The binder covers a largely hydrophobic surface of helices and loops, rich in tryptophan, on a STAS/SEC14 domain-containing protein from Rhodospirillales.

Target: MLEIQPESRGDFLSVCAIGKLTDRDYRKFGPQLDRLVAEHGRVRALIDMTEFEGWTARAAWMDFILGIRHWNDFERCALIGDRSWERASAAAINALSESNIRFFTANQRREAWIWTHEKEAH

Starting minibinder: SEEEKEEARMSLAFLLVGTMAVAAVKGKSFREILEKVAKTIEAFAEAHPDKKKKLKKAAKEFKKEVDEAGDDDEKLQKLFLKVFDKLWEIL

The predicted pose of the binder on its target:
């Protein structure tokens, strides 16, 4: 399940990824993300993966398609998870992409919130 | 263990999705993106010595199938779905 949280407002998007994600989850989430981006432009995301249990093959493909559709639509993306593989994988992806993706543990949820709400000093 | 299997499956899936996204924003075709996926599977195999031979064999077969598919995006998608499920079973 991809569940948009009630803390979401303006250009800030809070999402929980719960259980094993399917293509149905992305078909529901995709239009909601499309509308948010159309309304606000670039968004700042906090994605809680602490209850995430993986993807079906179709869900992984749809996550990729959604990701390339909106690649430039995220100013900051915070991933929250307690598993060591999440940290290692996020670090590897970030090193390859020069992206604005950062990994936080559940103990660092406050830091994730702060970082996603920071504005560039200009 | 069951936790170790889930951890490896999740890590590989996350790396594959990330690899595809990075390659796509650099302007690679779907075929070139999946060539990068094959390389990512090979690199992942180095961290999993008990599954290394099976993972590398799957990556080599996938790379060959991707090369044969050319720029047929529908075939390429089907090849991704196939290798993803195969890797899940290996791990």
């Amino acid at each position: 399940m991809l569940e948009i949280q009630p803390e979401s407002r303006g250009d800030f998007l809070s999402v929980c990824a719960i259980g094993k994600l399917t293509d149905r989850d992305y078909r529901k989430f995709g239009p909601q993300l499309d509308r948010l981006v159309a309304e606000h432009g670039r968004v700042r995301a906090l994605i809680d993966m602490t209850e995430f249990e993986g993807w079906t093959a179709r869900a992984a493909w749809m996550d990729f398609i959604l990701g390339i559709r909106h690649w430039n639509d995220f100013e900051r993306c915070a991933l929250i998870g307690d598993r060591s593989w999440e940290r290692a994988s996020a670090a590897a992806i970030n090193a390859l992409s020069e992206s604005n993706i950062r990994f936080f543990t559940a103990n660092q949820r406050r830091e994730a919130w702060i970082w996603t709400h920071e504005k560039e000093a200009h | 263990s069951e936790e170790e299997k889930e951890e490896a499956r999740m890590s590989l899936a996350f790396l594959l999705v990330g690899t595809m996204a990075v390659a796509a924003v650099k302007g690679k075709s779907f075929r070139e993106i999946l060539e990068k996926v094959a390389k990512t599977i090979e690199a992942f195999a180095e961290a999993h010595p008990d599954k290394k031979k099976k993972l590398k064999k799957a990556a080599k077969e996938f790379k060959k199938e991707v090369d044969e598919a050319g720029d047929d995006d529908e075939k390429l998608q089907k090849l991704f779905l196939k290798v993803f499920d195969k890797l899940w079973e290996i791990l």

Binder helix 1 lies across target W55, W71 and W85, helix 2 meets target F64, and helix 4 covers the target's T56 to W61 stretch. Every verdict on binding comes from scoring the interface of a predicted structure, so neither structures nor outcomes are measured. Each mutant is built from and compared with the reference, the best design so far.

## Mutant 1

Problem: What does A13→I + K26→M + L34→T do to the binder?

Solution: The model rates it less likely to bind. Binder A13 rests against target W55, while K26 and L34 only graze target L96 and W61. The mutant has no reliable placement. Isoleucine may crowd W55, but the three effects cannot be separated.

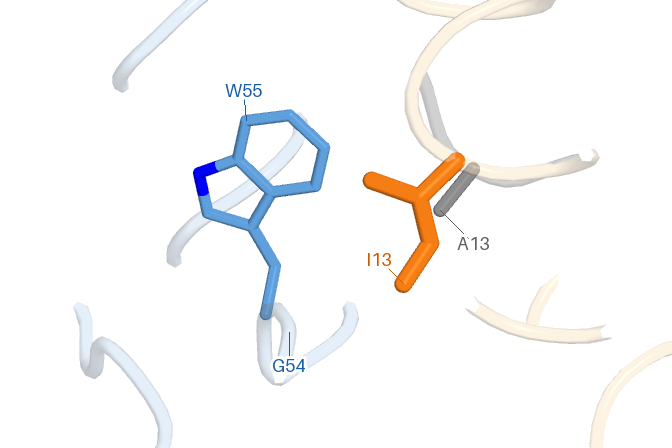
A13→I overlaid on the reference pose, with the old side chain gray, the new one orange and target G54 and W55 blue. Here and below, any dashes link polar atoms that lie close in one sampled model; the description keeps to bonds found in a majority of the models.

## Mutant 2

Problem: How does I33→D fare?

Solution: Binding is predicted to be less likely. I33, in binder helix 2, contacts target F64, and with aspartate the model finds no convincing fit. A charged carboxylate probably pays to shed water beside that nonpolar ring.

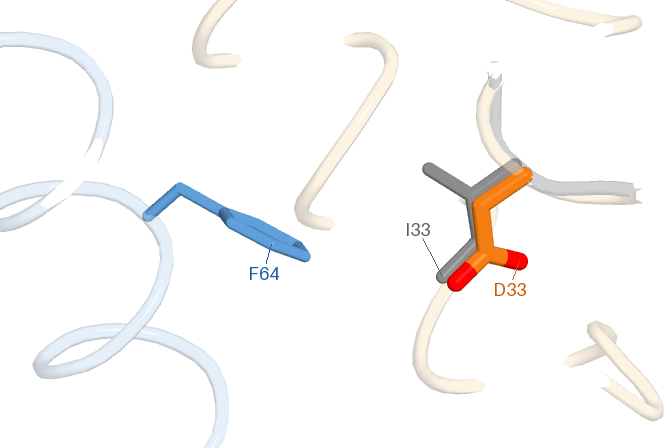
I33→D overlaid on the reference pose, beside target F64.

## Mutant 3

Problem: What follows from F80→L?

Solution: This mutant is less likely to bind, by the model. Binder F80 sits against target A60 and W61. Leucine remains hydrophobic, yet the docking becomes uncertain, suggesting that the ring's size or flat face matters.

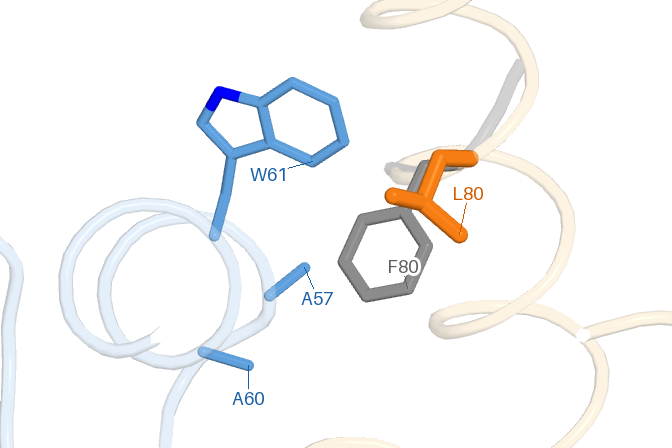
F80→L overlaid on the reference pose, with target A57, A60 and W61.

## Mutant 4

Problem: Does K26→Y help or hurt?

Solution: It lowers the predicted likelihood of binding. K26, in binder helix 1, only brushes target L96, and the tyrosine version cannot be placed reliably. So faint a contact does not explain the loss.

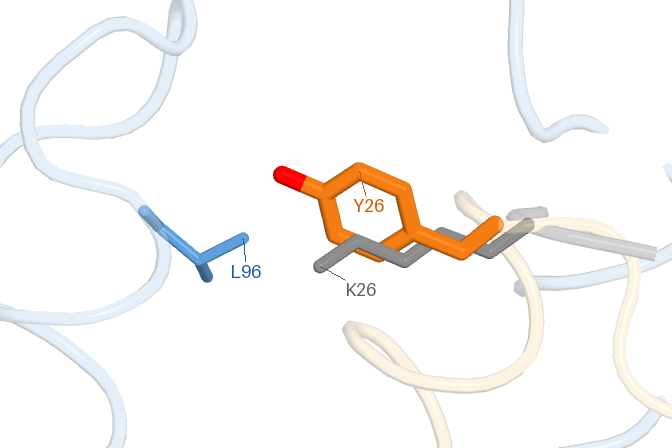
K26→Y near target L96.

## Mutant 5

Problem: How does E7→L + A13→V + F14→W compare?

Solution: By the model, it is less likely to bind. Binder E7 hydrogen-bonds to target S84, A13 meets target W55, and F14 nestles among target M49, W55, W85, S89, A90 and I93. No dependable complex emerges. Leucine cannot make that side-chain bond and tryptophan may overfill the pocket, though neither is tested alone.

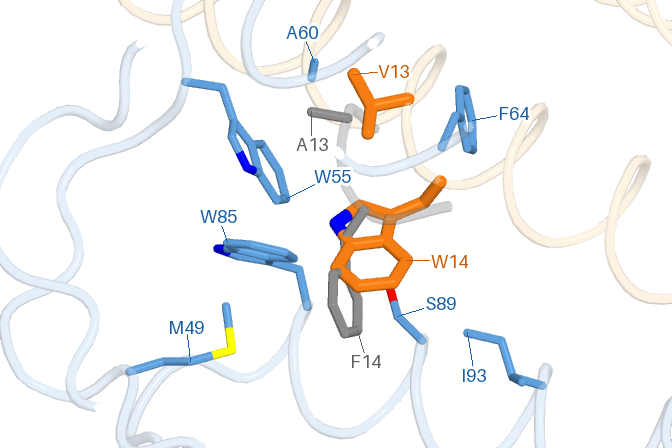
F14→W + A13→V among target M49, W55, W85, S89 and I93.

## Mutant 6

Problem: What does E6→P do?

Solution: The design is more likely to bind, by the model, and becomes the reference. Binder E6 skims target E53, while proline makes no lasting contact. Binder F14 also loses target A90 and I93, and binder V22 loses target S97, so contacts do not explain the gain. Proline may reshape the start of helix 1.

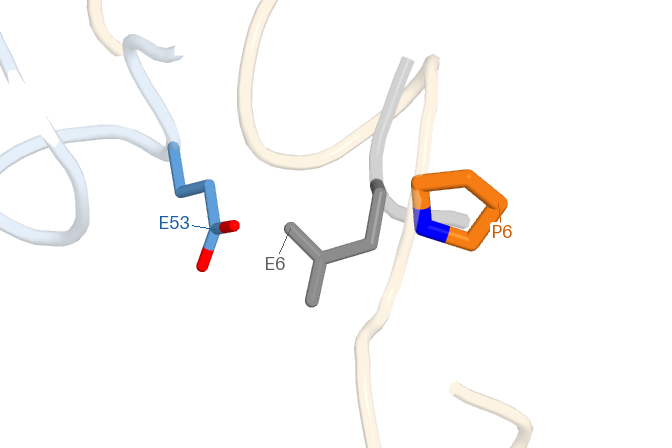
E6→P near target E53.

## Mutant 7

Problem: What happens with E7→K + F80→M + F84→Y?

Solution: Binding becomes far less likely in the model. Binder E7 lies on target W85, F80 on target A60 and W61, and F84 on target W55, T56, A57 and A60. The mutant's position is unresolved. Losing the ring at 80 is a plausible cause, given mutant 3, but the charge reversal could also contribute.

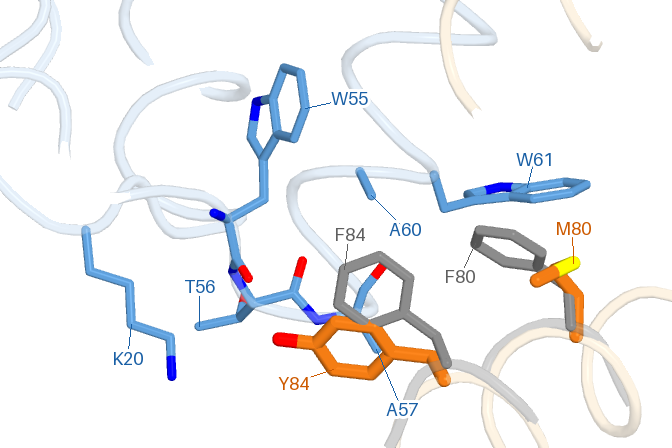
F84→Y + F80→M overlaid on the reference pose, with target W55, T56, A57, A60 and W61.

## Mutant 8

Problem: How does M10→V + V25→K + Q77→P fare?

Solution: The model judges it far less likely to bind. Binder M10 spans target F52, E53, G54 and W85, while V25 and Q77 meet target W71 and W61. No trustworthy arrangement is found. Valine may lack methionine's reach, and proline may disturb helix 4.

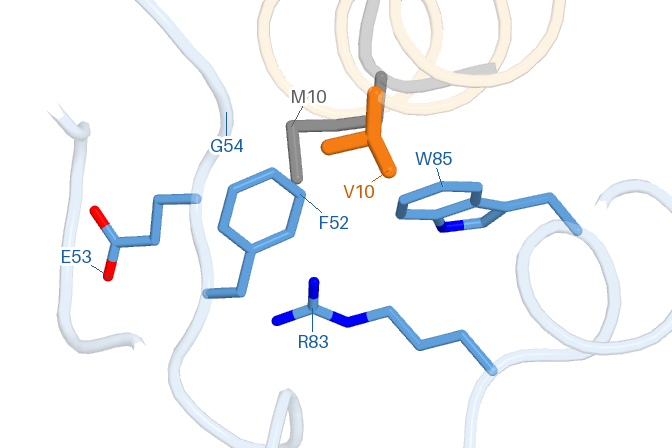
M10→V overlaid on the reference pose, with target F52, E53, G54 and W85.

## Mutant 9

Problem: Does A24→L help or hurt?

Solution: It makes predicted binding far less likely. Binder A24 sits against target I68, and with leucine the binder has no clear seat. The gap probably suits a methyl group better than a bulky branch.

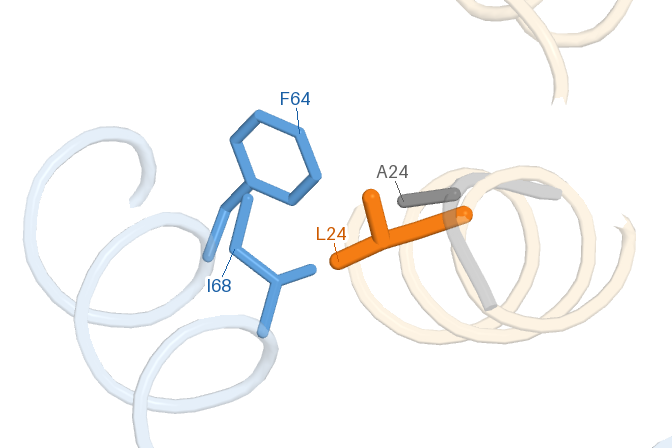
A24→L overlaid on the reference pose, beside target F64 and I68.

## Mutant 10

Problem: What follows from V25→H + Q77→I + L81→M?

Solution: The modelled likelihood of binding falls sharply. Binder V25 touches target W71, Q77 touches target W61, and L81 lies along target A57 and R58. The new contacts cannot be read reliably, and the old ones single out no culprit.

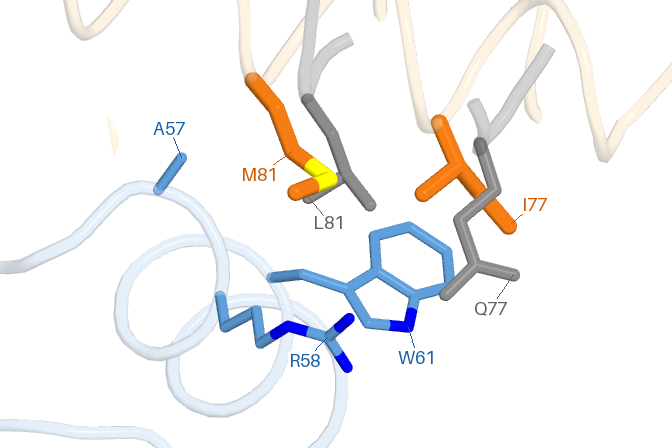
L81→M + Q77→I with target A57, R58 and W61.

## Mutant 11

Problem: How does K26→E + F84→R + D85→E compare?

Solution: It is far less likely to bind, by the model. Binder K26 and D85 have little or no contact, whereas F84 covers target W55, T56, A57 and A60. The mutant docks only uncertainly. Trading that ring for a charge is the likeliest cause, though it is not isolated.

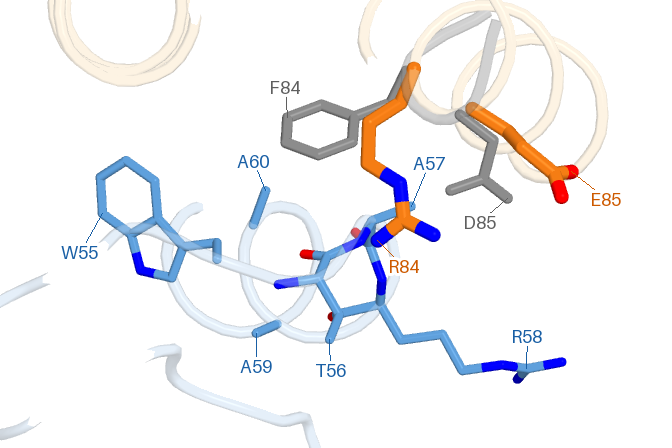
F84→R + D85→E overlaid on the reference pose, along target W55 to A60.

## Mutant 12

Problem: What does E4→Q + A21→L + F80→Y do?

Solution: The prediction makes binding far less likely. Binder E4 has no persistent contact, A21 grazes target F64, and F80 meets target A60 and W61. With no credible placement to inspect, an ill-fitting leucine and a buried tyrosine hydroxyl both remain possible causes.

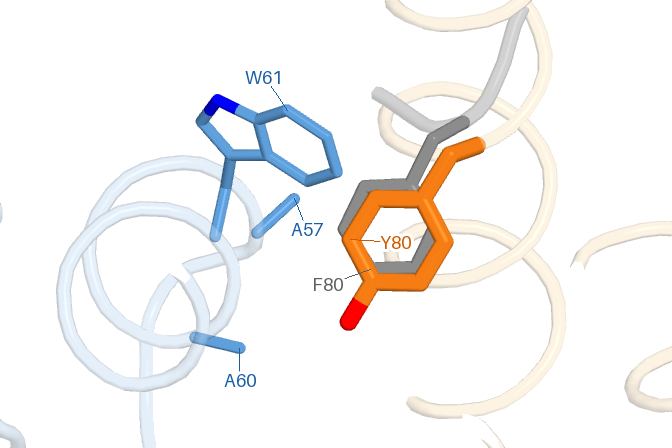
F80→Y with target A57, A60 and W61.

## Mutant 13

Problem: What happens with M10→R + V22→L + Q77→L?

Solution: By the model, this mutant is far less likely to bind. Binder M10 lies against target W85 and the F52 to G54 loop, while V22 and Q77 touch target L96 and W61. The new geometry is uncertain. Arginine's charge may suit methionine's niche poorly, but either leucine could share the blame.

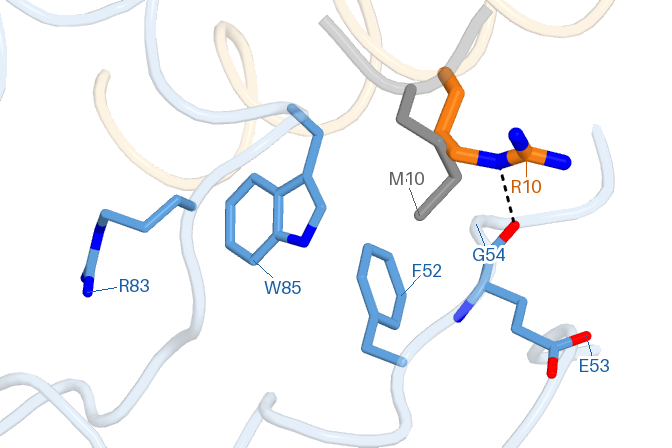
M10→R with target F52, E53, G54, R83 and W85.

## Mutant 14

Problem: How does A21→K + V25→K + Q77→R fare?

Solution: The model finds it far more likely to bind, making it the reference. Where binder A21 only grazes target F64, K21 contacts F64 and W71 and forms a salt bridge with target D63. Binder K25 keeps target W71 and pairs with target E98, and R77 keeps target W61. Binder V17 and M20 gain target F64 and W61, respectively. Lysine plausibly lays its hydrocarbon stem on rings while its tip reaches an acid. No single change earns the credit, and V25→K also appears in unsuccessful mutant 8.

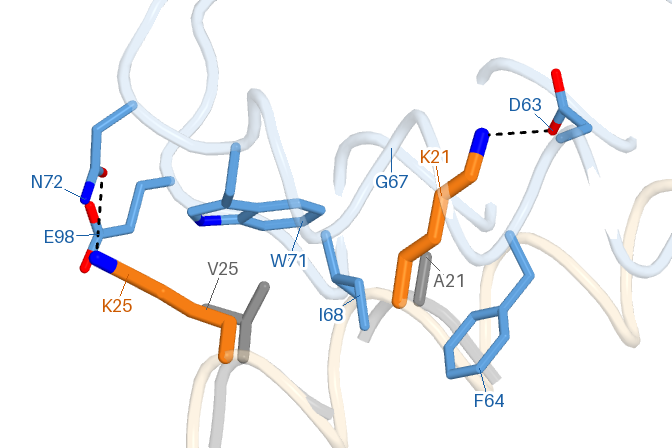
A21→K + V25→K with target D63, F64, W71 and E98.

## Mutant 15

Problem: What follows from K78→E + L81→F + F84→Y?

Solution: Binding is more likely, by the model, and all three changes join the reference. Binder position 78 has no stable contact before or after. F81 keeps target A57 and R58 and adds W61. Binder Y84 preserves phenylalanine's packing and hydrogen-bonds to the backbone of target W55. Either addition may help, and tyrosine's presence here suggests that mutant 7 suffers from its other changes.

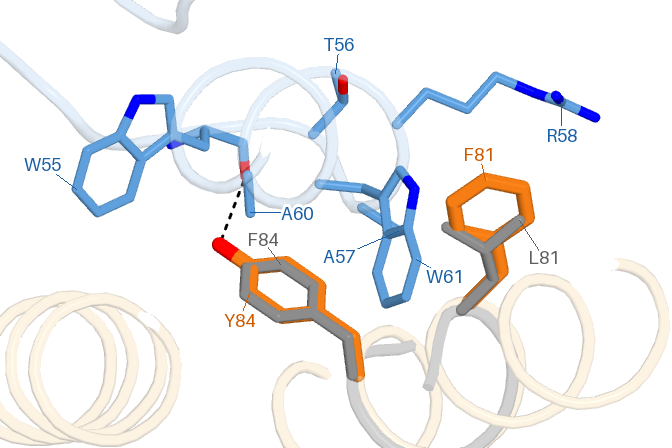
F84→Y + L81→F with target W55, T56, A57, R58, A60 and W61.

## Mutant 16

Problem: How does S11→E + I33→M + D85→Y compare?

Solution: The model rates it less likely to bind. Binder position 11 goes from brushing target W85 and S89 to contacting A88, M33 keeps target F64, and Y85 firms up a faint touch on target A57. Binder K21 gains target I68, but F30 loses target F64 and F80 loses target A60. The lost aromatic packing may outweigh the additions.

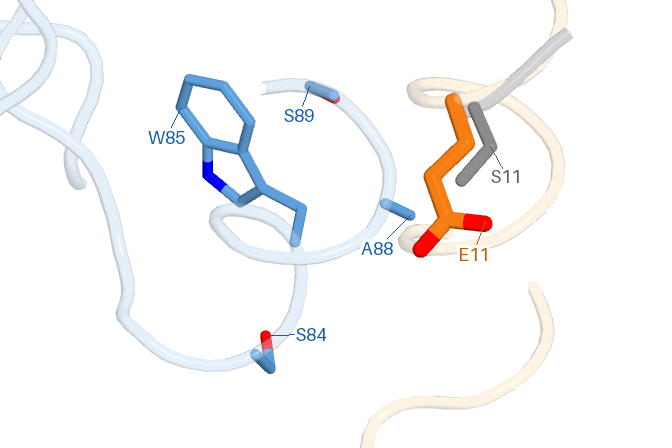
S11→E with target S84, W85, A88 and S89.

## What the target wants

The best design is mutant 15, carrying E6→P + A21→K + V25→K + Q77→R + K78→E + L81→F + F84→Y. By the model, it is far more likely to bind than the start.

Final sequence: SEEEKPEARMSLAFLLVGTMKVAAKKGKSFREILEKVAKTIEAFAEAHPDKKKKLKKAAKEFKKEVDEAGDDDEKLRELFFKVYDKLWEIL

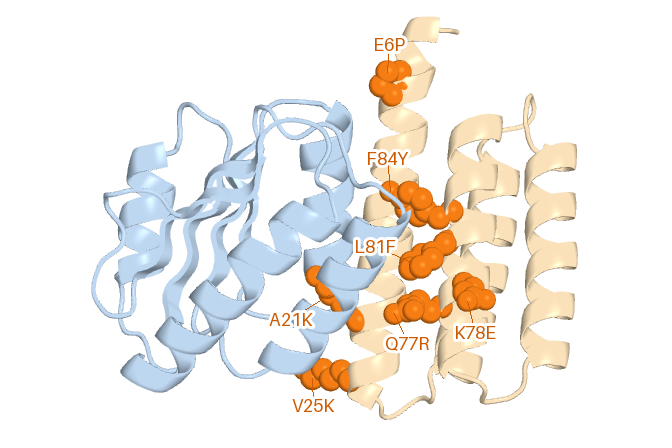
The final complex, with the target pale blue, the binder pale orange and side chains that differ from the start as orange spheres.

The predictions favor a hydrophobic face on binder helix 1: M10 and F14 against target W85, A13 and V17 against target W55, and a small A24 beside target I68. Binder M20, F30 and I33 cover target F64. On helix 4 they favor aromatics at 80, 81 and 84, with Y84 bonding to the target backbone.

They also favor long, positive side chains at binder 21, 25 and 77, introduced together. K21's salt bridge to target D63 persists in the final structure, whereas K25's to target E98 does not. Proline at 6 helps for no evident contact reason.

The predictions argue against aspartate at binder 33, leucine at 24 or 80, and tyrosine at 26. Less firmly, since the evidence comes from combinations, they discourage replacing M10, enlarging A13 or F14, and putting a charge at 84.